# Shaping a nanobody against a GIY-YIG nuclease family protein

Our target was a GIY-YIG nuclease family protein from an Acetobacteraceae bacterium.

Target sequence: MSEYVYFLKDAEKELMKIGISKEPLAEAKSLPVKIDLEASRVLPFPDKMMAEAVMEELVHFLKAFEHGENTGWYTTEAKDDLLGQAEQLGITVEPLLQ

Starting nanobody, numbered sequentially along the chain: QVQLVESGGGLVQAGGSLRLSCAASGRTSSIRLMGWFRQAPGKERESVAAIIRDLRYAHYADSVKGRFTISRDNSKNTVYLQMNSLKPEDTAVYYCAADDRIRSRSLDDIRYWGQGTQVTVSS

The predicted pose of the binder on its target:
Amino acid sequence: MSEYVYFLKDAEKELMKIGISKEPLAEAKSLPVKIDLEASRVLPFPDKMMAEAVMEELVHFLKAFEHGENTGWYTTEAKDDLLGQAEQLGITVEPLLQ
Amino acid sequence: QVQLVESGGGLVQAGGSLRLSCAASGRTSSIRLMGWFRQAPGKERESVAAIIRDLRYAHYADSVKGRFTISRDNSKNTVYLQMNSLKPEDTAVYYCAADDRIRSRSLDDIRYWGQGTQVTVSS
Repeated sequence: MSEYVYFLKDAEKELMKIGISKEPLAEAKSLPVKIDLEASRVLPFPDKMMAEAVMEELVHFLKAFEHGENTGWYTTEAKDDLLGQAEQLGITVEPLLQ
Repeated sequence: QVQLVESGGGLVQAGGSLRLSCAASGRTSSIRLMGWFRQAPGKERESVAAIIRDLRYAHYADSVKGRFTISRDNSKNTVYLQMNSLKPEDTAVYYCAADDRIRSRSLDDIRYWGQGTQVTVSS
């Protein structure tokens, strides 16, 4: 079963939520804000350890873009650069909606 | 072309320690991932610990955090797994594996694998 690092785009604000889930679409639907599902992305990994490894580095680089403290929300300024970096590591970037 | 050779497995009592080694040879300069994986009888293979060259930290499965430490020597062609406070649940064949990219869907897609070394932890 794949684990996903997800990037869930807020439908109205320039914010994204980043986290880990086996079911990122269900995660998106559970949030108290409307998510732009078509703009949201996921990175699939074979297990939780691999997803956590990438997630931990993303959080480190995203420190300057935090929206609130320890909320898991970030401004979207670095999104394209971070997803491009993931592709350079050989990580597949997929749309949330398949 | 990369070859991986594991060593250091064996039989140990619960609470004991072992150190696994993995020597890499061949065209190792492009390797981004090196790590330890394990498979117990009747179970699926799972990740144990990994070093990813472009990331700052070693990474561990929850079940081994605080007990196992992955490290590499100055040559960067050998990685180790120090296993402390061993439990019977750690009994498995341990594999070293390496790849020039981070595979996205299955551990079976990791390119280079060693032959494995048996670790048996008796109660």

Every structure and outcome here is a prediction, with no measurement behind it.

## The contacts of the three CDR loops

The first variant changed two nanobody residues, with aspartate in place of Leu33 and glutamate in place of Arg56. Leu33, in CDR1, had grazed the target's Met50, while Arg56, in CDR2, had a salt bridge to target Glu57 and a hydrogen bond to His60. The pair was predicted to diminish binding sharply. No reliable pose emerged, though repulsion from Glu57 may have contributed. The starting design remained our template, the best so far and the base for further mutations.

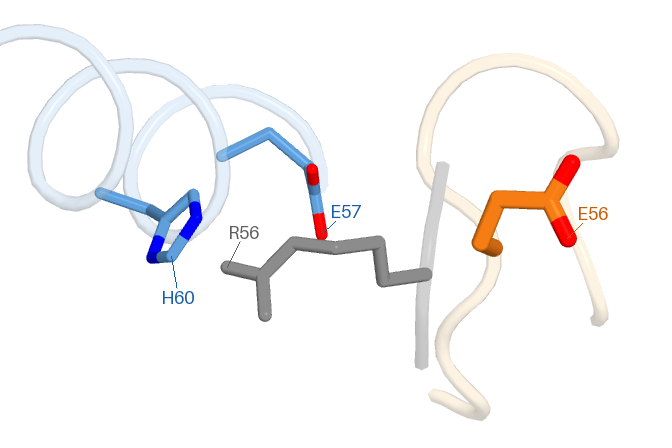
Glutamate in place of Arg56, overlaid on the template's pose near target Glu57 and His60, with the old side chain gray, the new orange and the target's residues blue. Each close-up shows one of several predicted models, with close polar atoms joined by dashes; some don't hold up in repeat predictions, and the text doesn't count them.

Next came proline in place of Leu107, a CDR3 residue that rested on the target's Pro46. Predicted binding fell steeply, and the complex could not be placed with confidence. Proline restricts the backbone, so it may have distorted the loop.

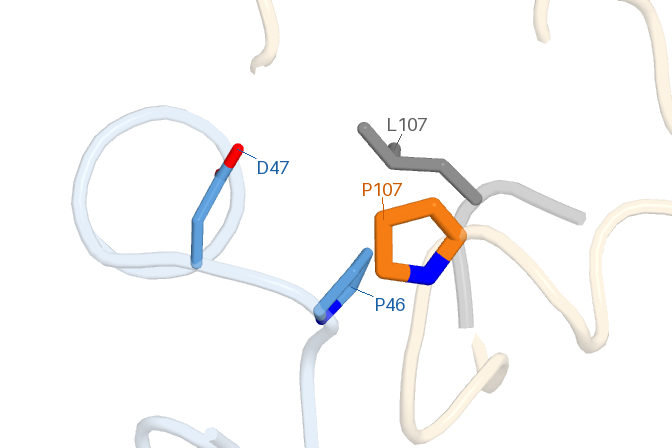
Proline in place of Leu107, with target Pro46 and Asp47.

In CDR1, Arg32 lay against target Leu89 and hydrogen-bonded to the backbone of Gln88. Tryptophan in place of Arg32 left predicted binding about the same, and the template stood. The ring still covered Leu89, suggesting that the hydrogen bond was dispensable.

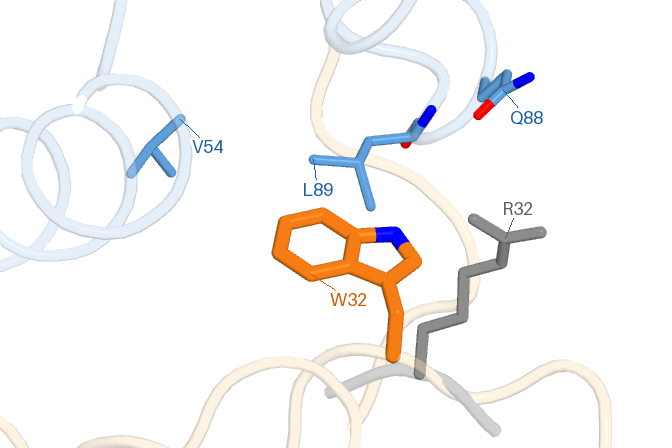
Tryptophan in place of Arg32, with target Val54, Gln88 and Leu89.

Then we had leucine in place of Ile102, which sat in CDR3 against the target's Phe45, Leu89 and Ile91 and shared a backbone hydrogen bond with Leu89. This made little difference to predicted binding and was not kept. Of those contacts, leucine retained only Ile91, but new ones from CDR2 may have compensated.

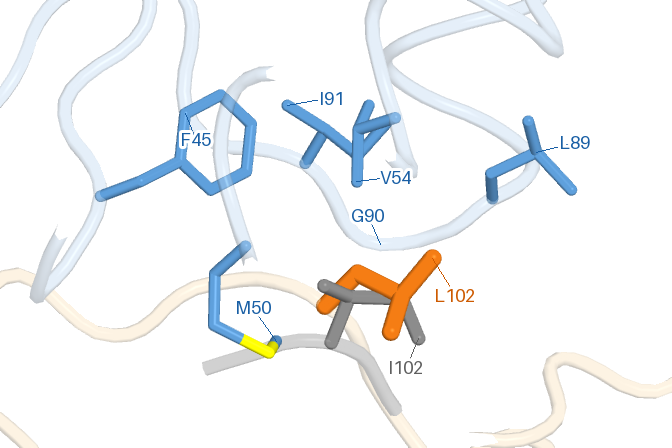
Leucine in place of Ile102, with target Phe45, Leu89 and Ile91.

The next variant combined arginine in place of Tyr57, in CDR2, with lysine in place of Arg101, in CDR3. The tyrosine had only brushed target Glu57, and Arg101 had skimmed target Leu89 and Gly90. Together the mutations were predicted to boost binding, and both entered the template. Arg57 formed a salt bridge with target Glu56, and Lys101 settled onto Leu89 and Gly90. Either the charge pairing or the closer fit could have been responsible.

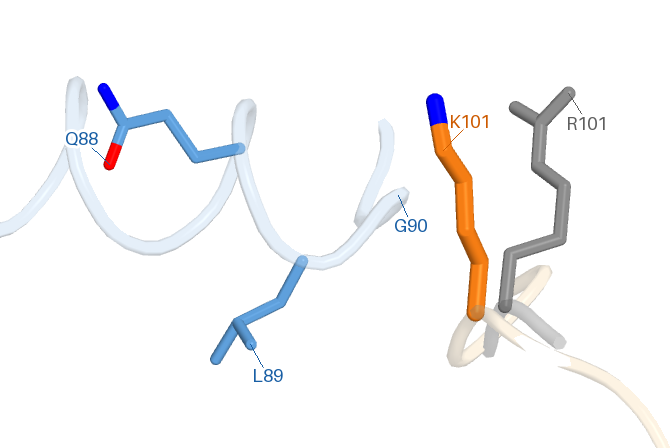
Lysine in place of Arg101, with target Gln88, Leu89 and Gly90.

## Around the target's Leu89 and the neighboring helix

Valine in place of Ile102 shortened a residue that now touched target Ile91 and bonded to the backbone of Leu89. Predicted binding held steady, and isoleucine stayed. Valine preserved the backbone bond and leaned on Leu89, so this hydrophobic patch seemed to accept several aliphatic shapes.

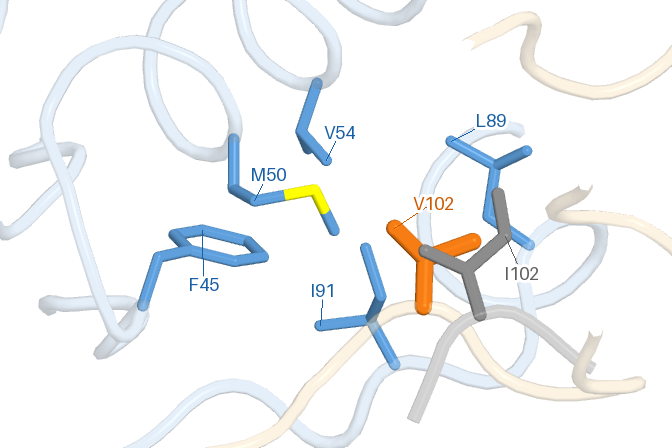
Valine in place of Ile102, with target Phe45, Leu89 and Ile91.

Further along CDR3 came tryptophan in place of Arg103 and leucine in place of Ser104. Arg103 had scarcely reached target Gly90, whereas Ser104 touched target Phe45 and Ile91 and hydrogen-bonded to the backbones of Pro44 and Thr92. This variant was predicted to diminish binding. Tryptophan found target Leu43, Phe45 and Ile91, but leucine made only glancing contacts, and the nanobody's Ile102 lost its backbone bond. The added bulk probably unseated the loop.

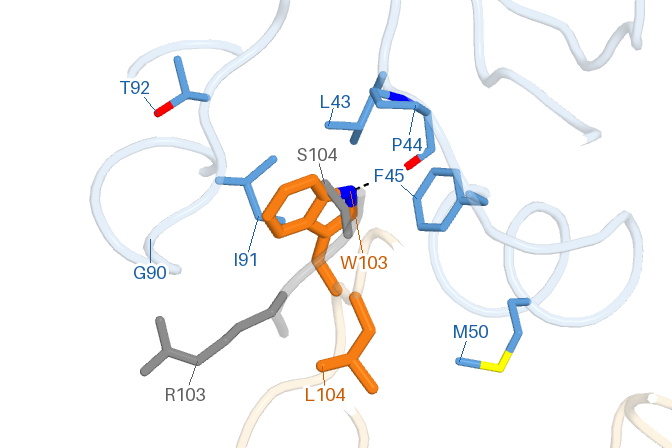
Tryptophan in place of Arg103 and leucine in place of Ser104, with target Leu43, Pro44, Phe45 and Ile91.

Back in CDR1, we had leucine in place of Arg32, which at this stage simply lay on target Leu89. Modelled binding was essentially unchanged, so arginine stayed. Leucine made the same contact, suggesting that the site did not need a charge.

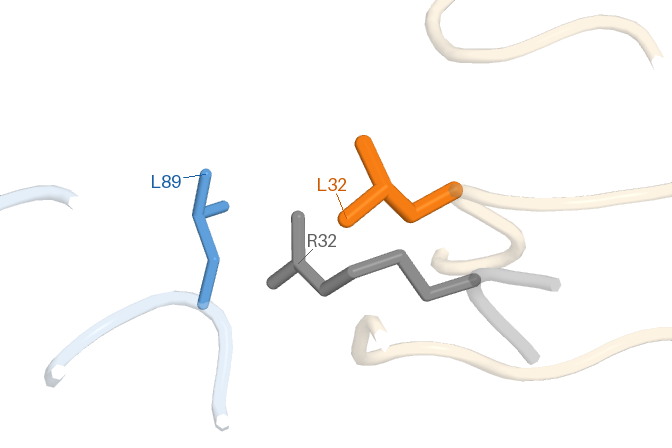
Leucine in place of Arg32, with target Leu89.

What about lysine in place of His59? This CDR2 histidine touched Ala53 on a target helix and hydrogen-bonded to Glu56. The mutation was predicted to diminish binding. Lysine did form a salt bridge with Glu56, but the one between nanobody Lys65 and target Glu52 disappeared. A flexible chain may also have suited this surface less well than a ring.

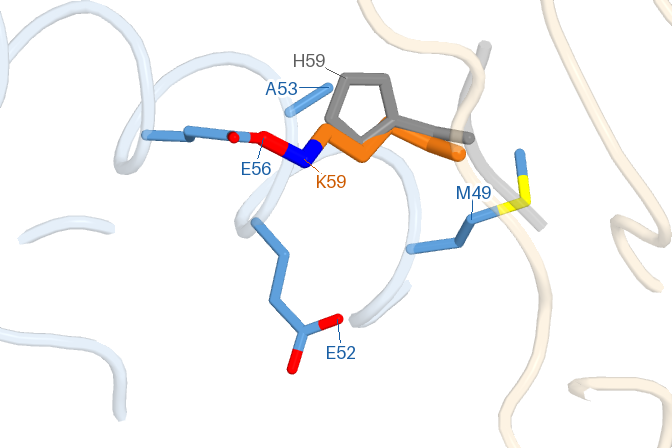
Lysine in place of His59, with target Glu52, Ala53 and Glu56.

Isoleucine in place of Arg32 again changed the residue lying on target Leu89. It was predicted to boost binding and joined the template. Isoleucine kept that contact, while the nanobody's Ile52 gained contacts with target Ala53, Val54 and Glu57, and its Arg57 lost the bridge to Glu56. Since leucine and tryptophan had been neutral, hydrophobicity alone was an unlikely explanation. Branching close to the backbone may have mattered.

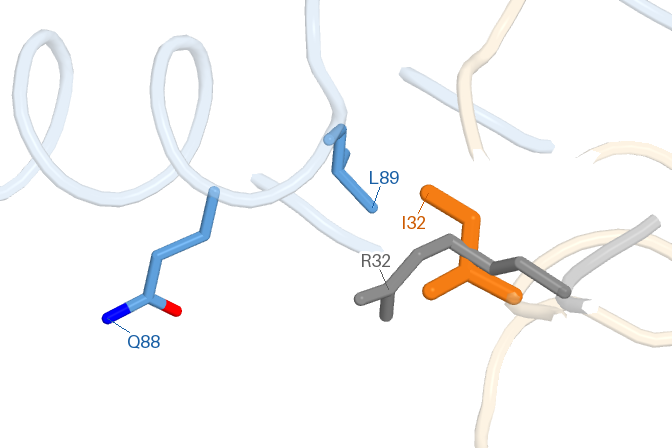
Isoleucine in place of Arg32, with target Gln88 and Leu89.

## The target's acidic side chains and hydrophobic patch

Next was tryptophan in place of Arg105, a CDR3 residue that lay across target Pro44 and formed a salt bridge with Glu94. The predicted loss of binding was large. Tryptophan only skimmed target Pro44 and Thr92, so losing both the charge pair and the packing was the likely cause.

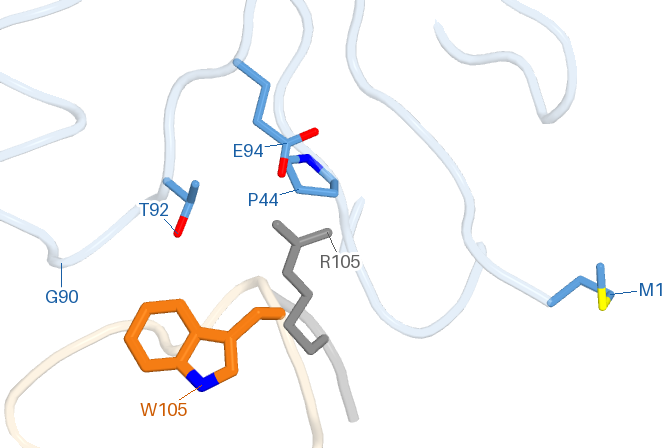
Tryptophan in place of Arg105, with target Pro44, Thr92 and Glu94.

Another variant put tyrosine back in place of Arg57, along with glycine in place of Lys101. In this template, Arg57 paired with target Glu57 and hydrogen-bonded to His60, while Lys101 rested on target Gly90. The combination was predicted to diminish binding. Tyrosine touched His60 without either polar bond, and glycine hardly reached the target, so either loss could have counted.

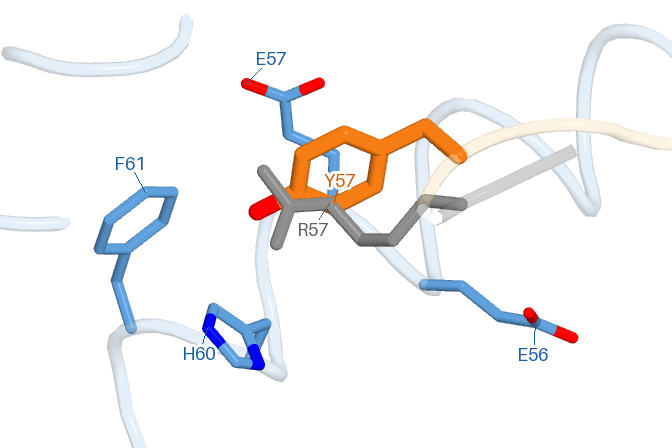
Tyrosine in place of Arg57, with target Glu56, Glu57 and His60.

Then came tyrosine in place of Ile102, which by now nestled among target Phe45, Val54 and Ile91. Predicted binding diminished. Tyrosine kept the backbone bond to target Leu89 but traded Phe45 for Met50, and the nanobody's Leu33 and Ile52 lost contacts. The ring was probably too large for a site that had tolerated leucine and valine.

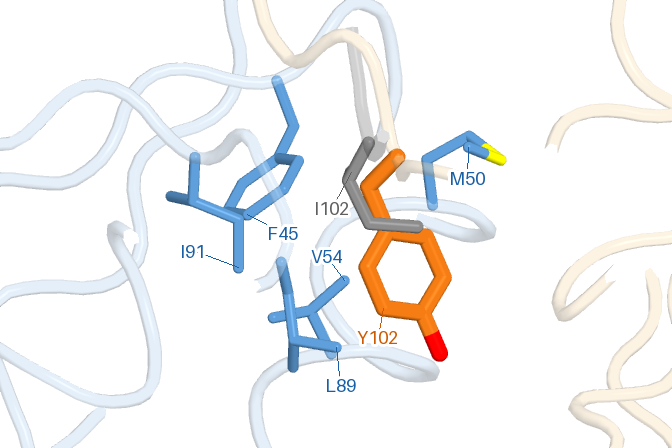
Tyrosine in place of Ile102, with target Phe45, Met50, Val54 and Ile91.

In CDR2, tyrosine in place of His59 replaced a ring that touched target Ala53 and hydrogen-bonded to Glu56. The prediction was a boost in binding, and this variant became the template. Tyrosine spanned target Ala53, Glu56 and Glu57 and hydrogen-bonded to Glu57, whose backbone also gained a bond from nanobody Arg53. Set beside the lysine result, this suggested that the helix favored a long polar ring over a positive charge here.

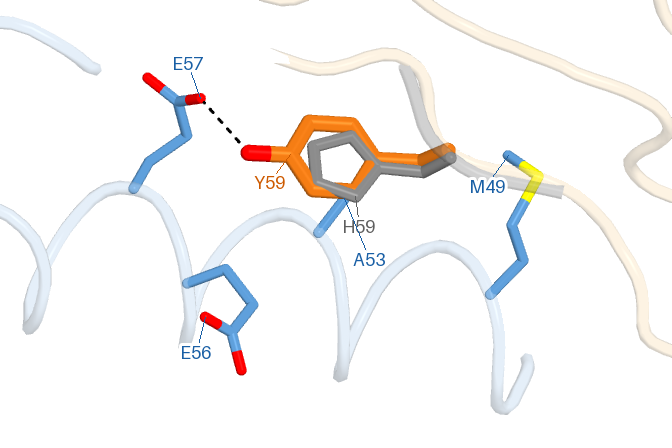
Tyrosine in place of His59, with target Ala53, Glu56 and Glu57.

## The target's Met50 and the strand at Pro44

Phenylalanine in place of Leu33 enlarged a CDR1 residue that had no consistent contact with the target. It was predicted to diminish binding. The ring reached target Met50, but nanobody Arg53 lost its bond to the backbone of Glu57, perhaps because the extra bulk shifted CDR2.

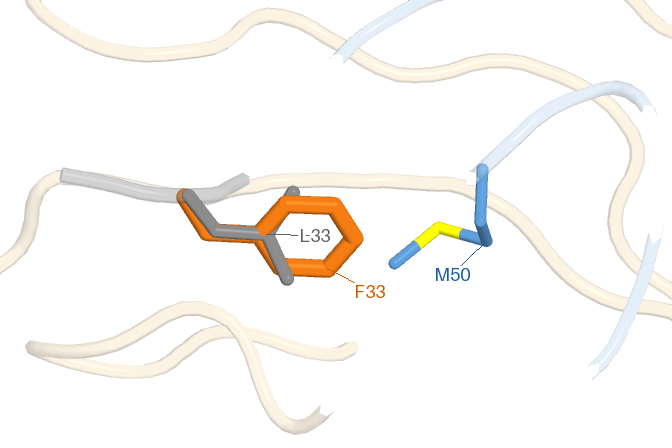
Phenylalanine in place of Leu33, with target Met50.

In CDR3, Ser104 sat against Pro44 and Phe45 of a target strand. With tryptophan in place of Ser104, computed binding weakened. The ring lay on target Met50 instead, and the nanobody's framework Ser47 lost a backbone hydrogen bond to target Asp47. There seemed to be little room beside the strand.

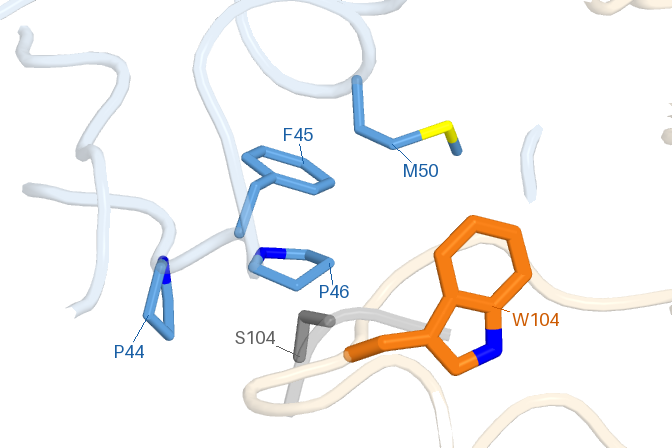
Tryptophan in place of Ser104, with target Pro44, Phe45 and Met50.

Threonine in place of Ile52 came together with aspartate in place of Ser104. The CDR2 isoleucine had touched target Ala53 and Glu57, and the serine had touched that same strand. This pair was predicted to diminish binding greatly, leaving no dependable pose. Lost hydrophobic packing or a buried charge could have been to blame, but neither mutation was tested alone.

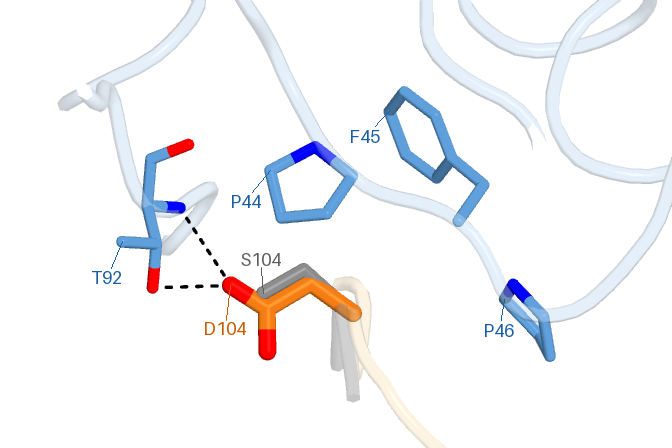
Aspartate in place of Ser104, with target Pro44, Phe45 and Thr92.

We then had methionine in place of both Leu33, which lacked a stable target contact, and Arg105, which held target Pro44 and Glu94. Predicted binding dropped sharply, with no trustworthy pose to inspect. Removing the salt bridge would fit the earlier tryptophan result at 105, although the mutation at 33 may have contributed.

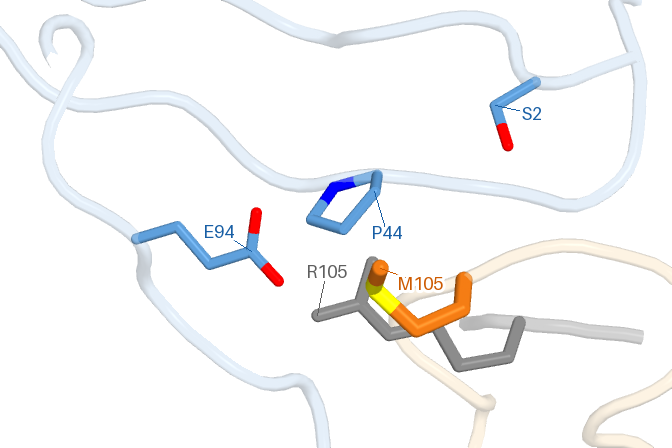
Methionine in place of Arg105, with target Pro44 and Glu94.

## The whole interface

The best design carried isoleucine in place of Arg32, arginine in place of Tyr57, tyrosine in place of His59 and lysine in place of Arg101. Together these were predicted to boost binding greatly over the start, with a confidently modelled interface.

Final sequence: QVQLVESGGGLVQAGGSLRLSCAASGRTSSIILMGWFRQAPGKERESVAAIIRDLRRAYYADSVKGRFTISRDNSKNTVYLQMNSLKPEDTAVYYCAADDKIRSRSLDDIRYWGQGTQVTVSS

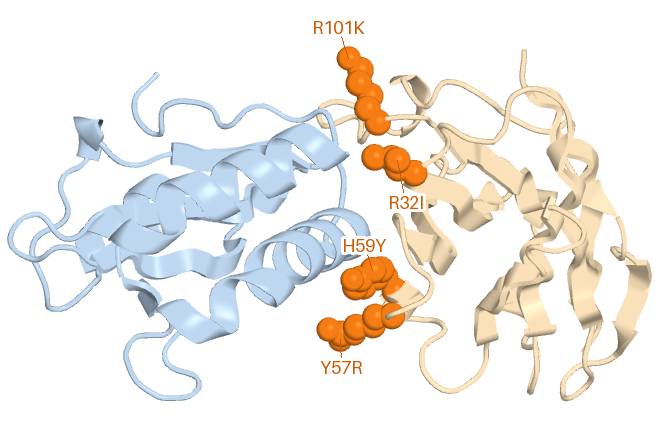
The final complex, with the target pale blue, the nanobody pale orange and the side chains changed from the start as orange spheres.

So what did this target want? On its hydrophobic patch of Phe45, Val54, Leu89 and Ile91, the predictions favored isoleucine at nanobody position 32 and a modest aliphatic residue at 102. Along its acidic helix, they favored tyrosine at 59, accompanied by the nanobody's Ile52 and Arg53. Arginine at 57 and lysine at 101 were favored as a pair.

Near the target's strand, the predictions favored keeping a small serine at 104, arginine at 105 to pair with target Glu94, and leucine at 107 against target Pro46. The framework's Ser47 and Asp62 held target Asp47 and Lys48 but were never varied.

The predictions argued against large rings at nanobody positions 33, 102, 104 and 105, and against proline at 107. They also disfavored new acidic residues at 33, 56 and 104, though those appeared only in double mutations.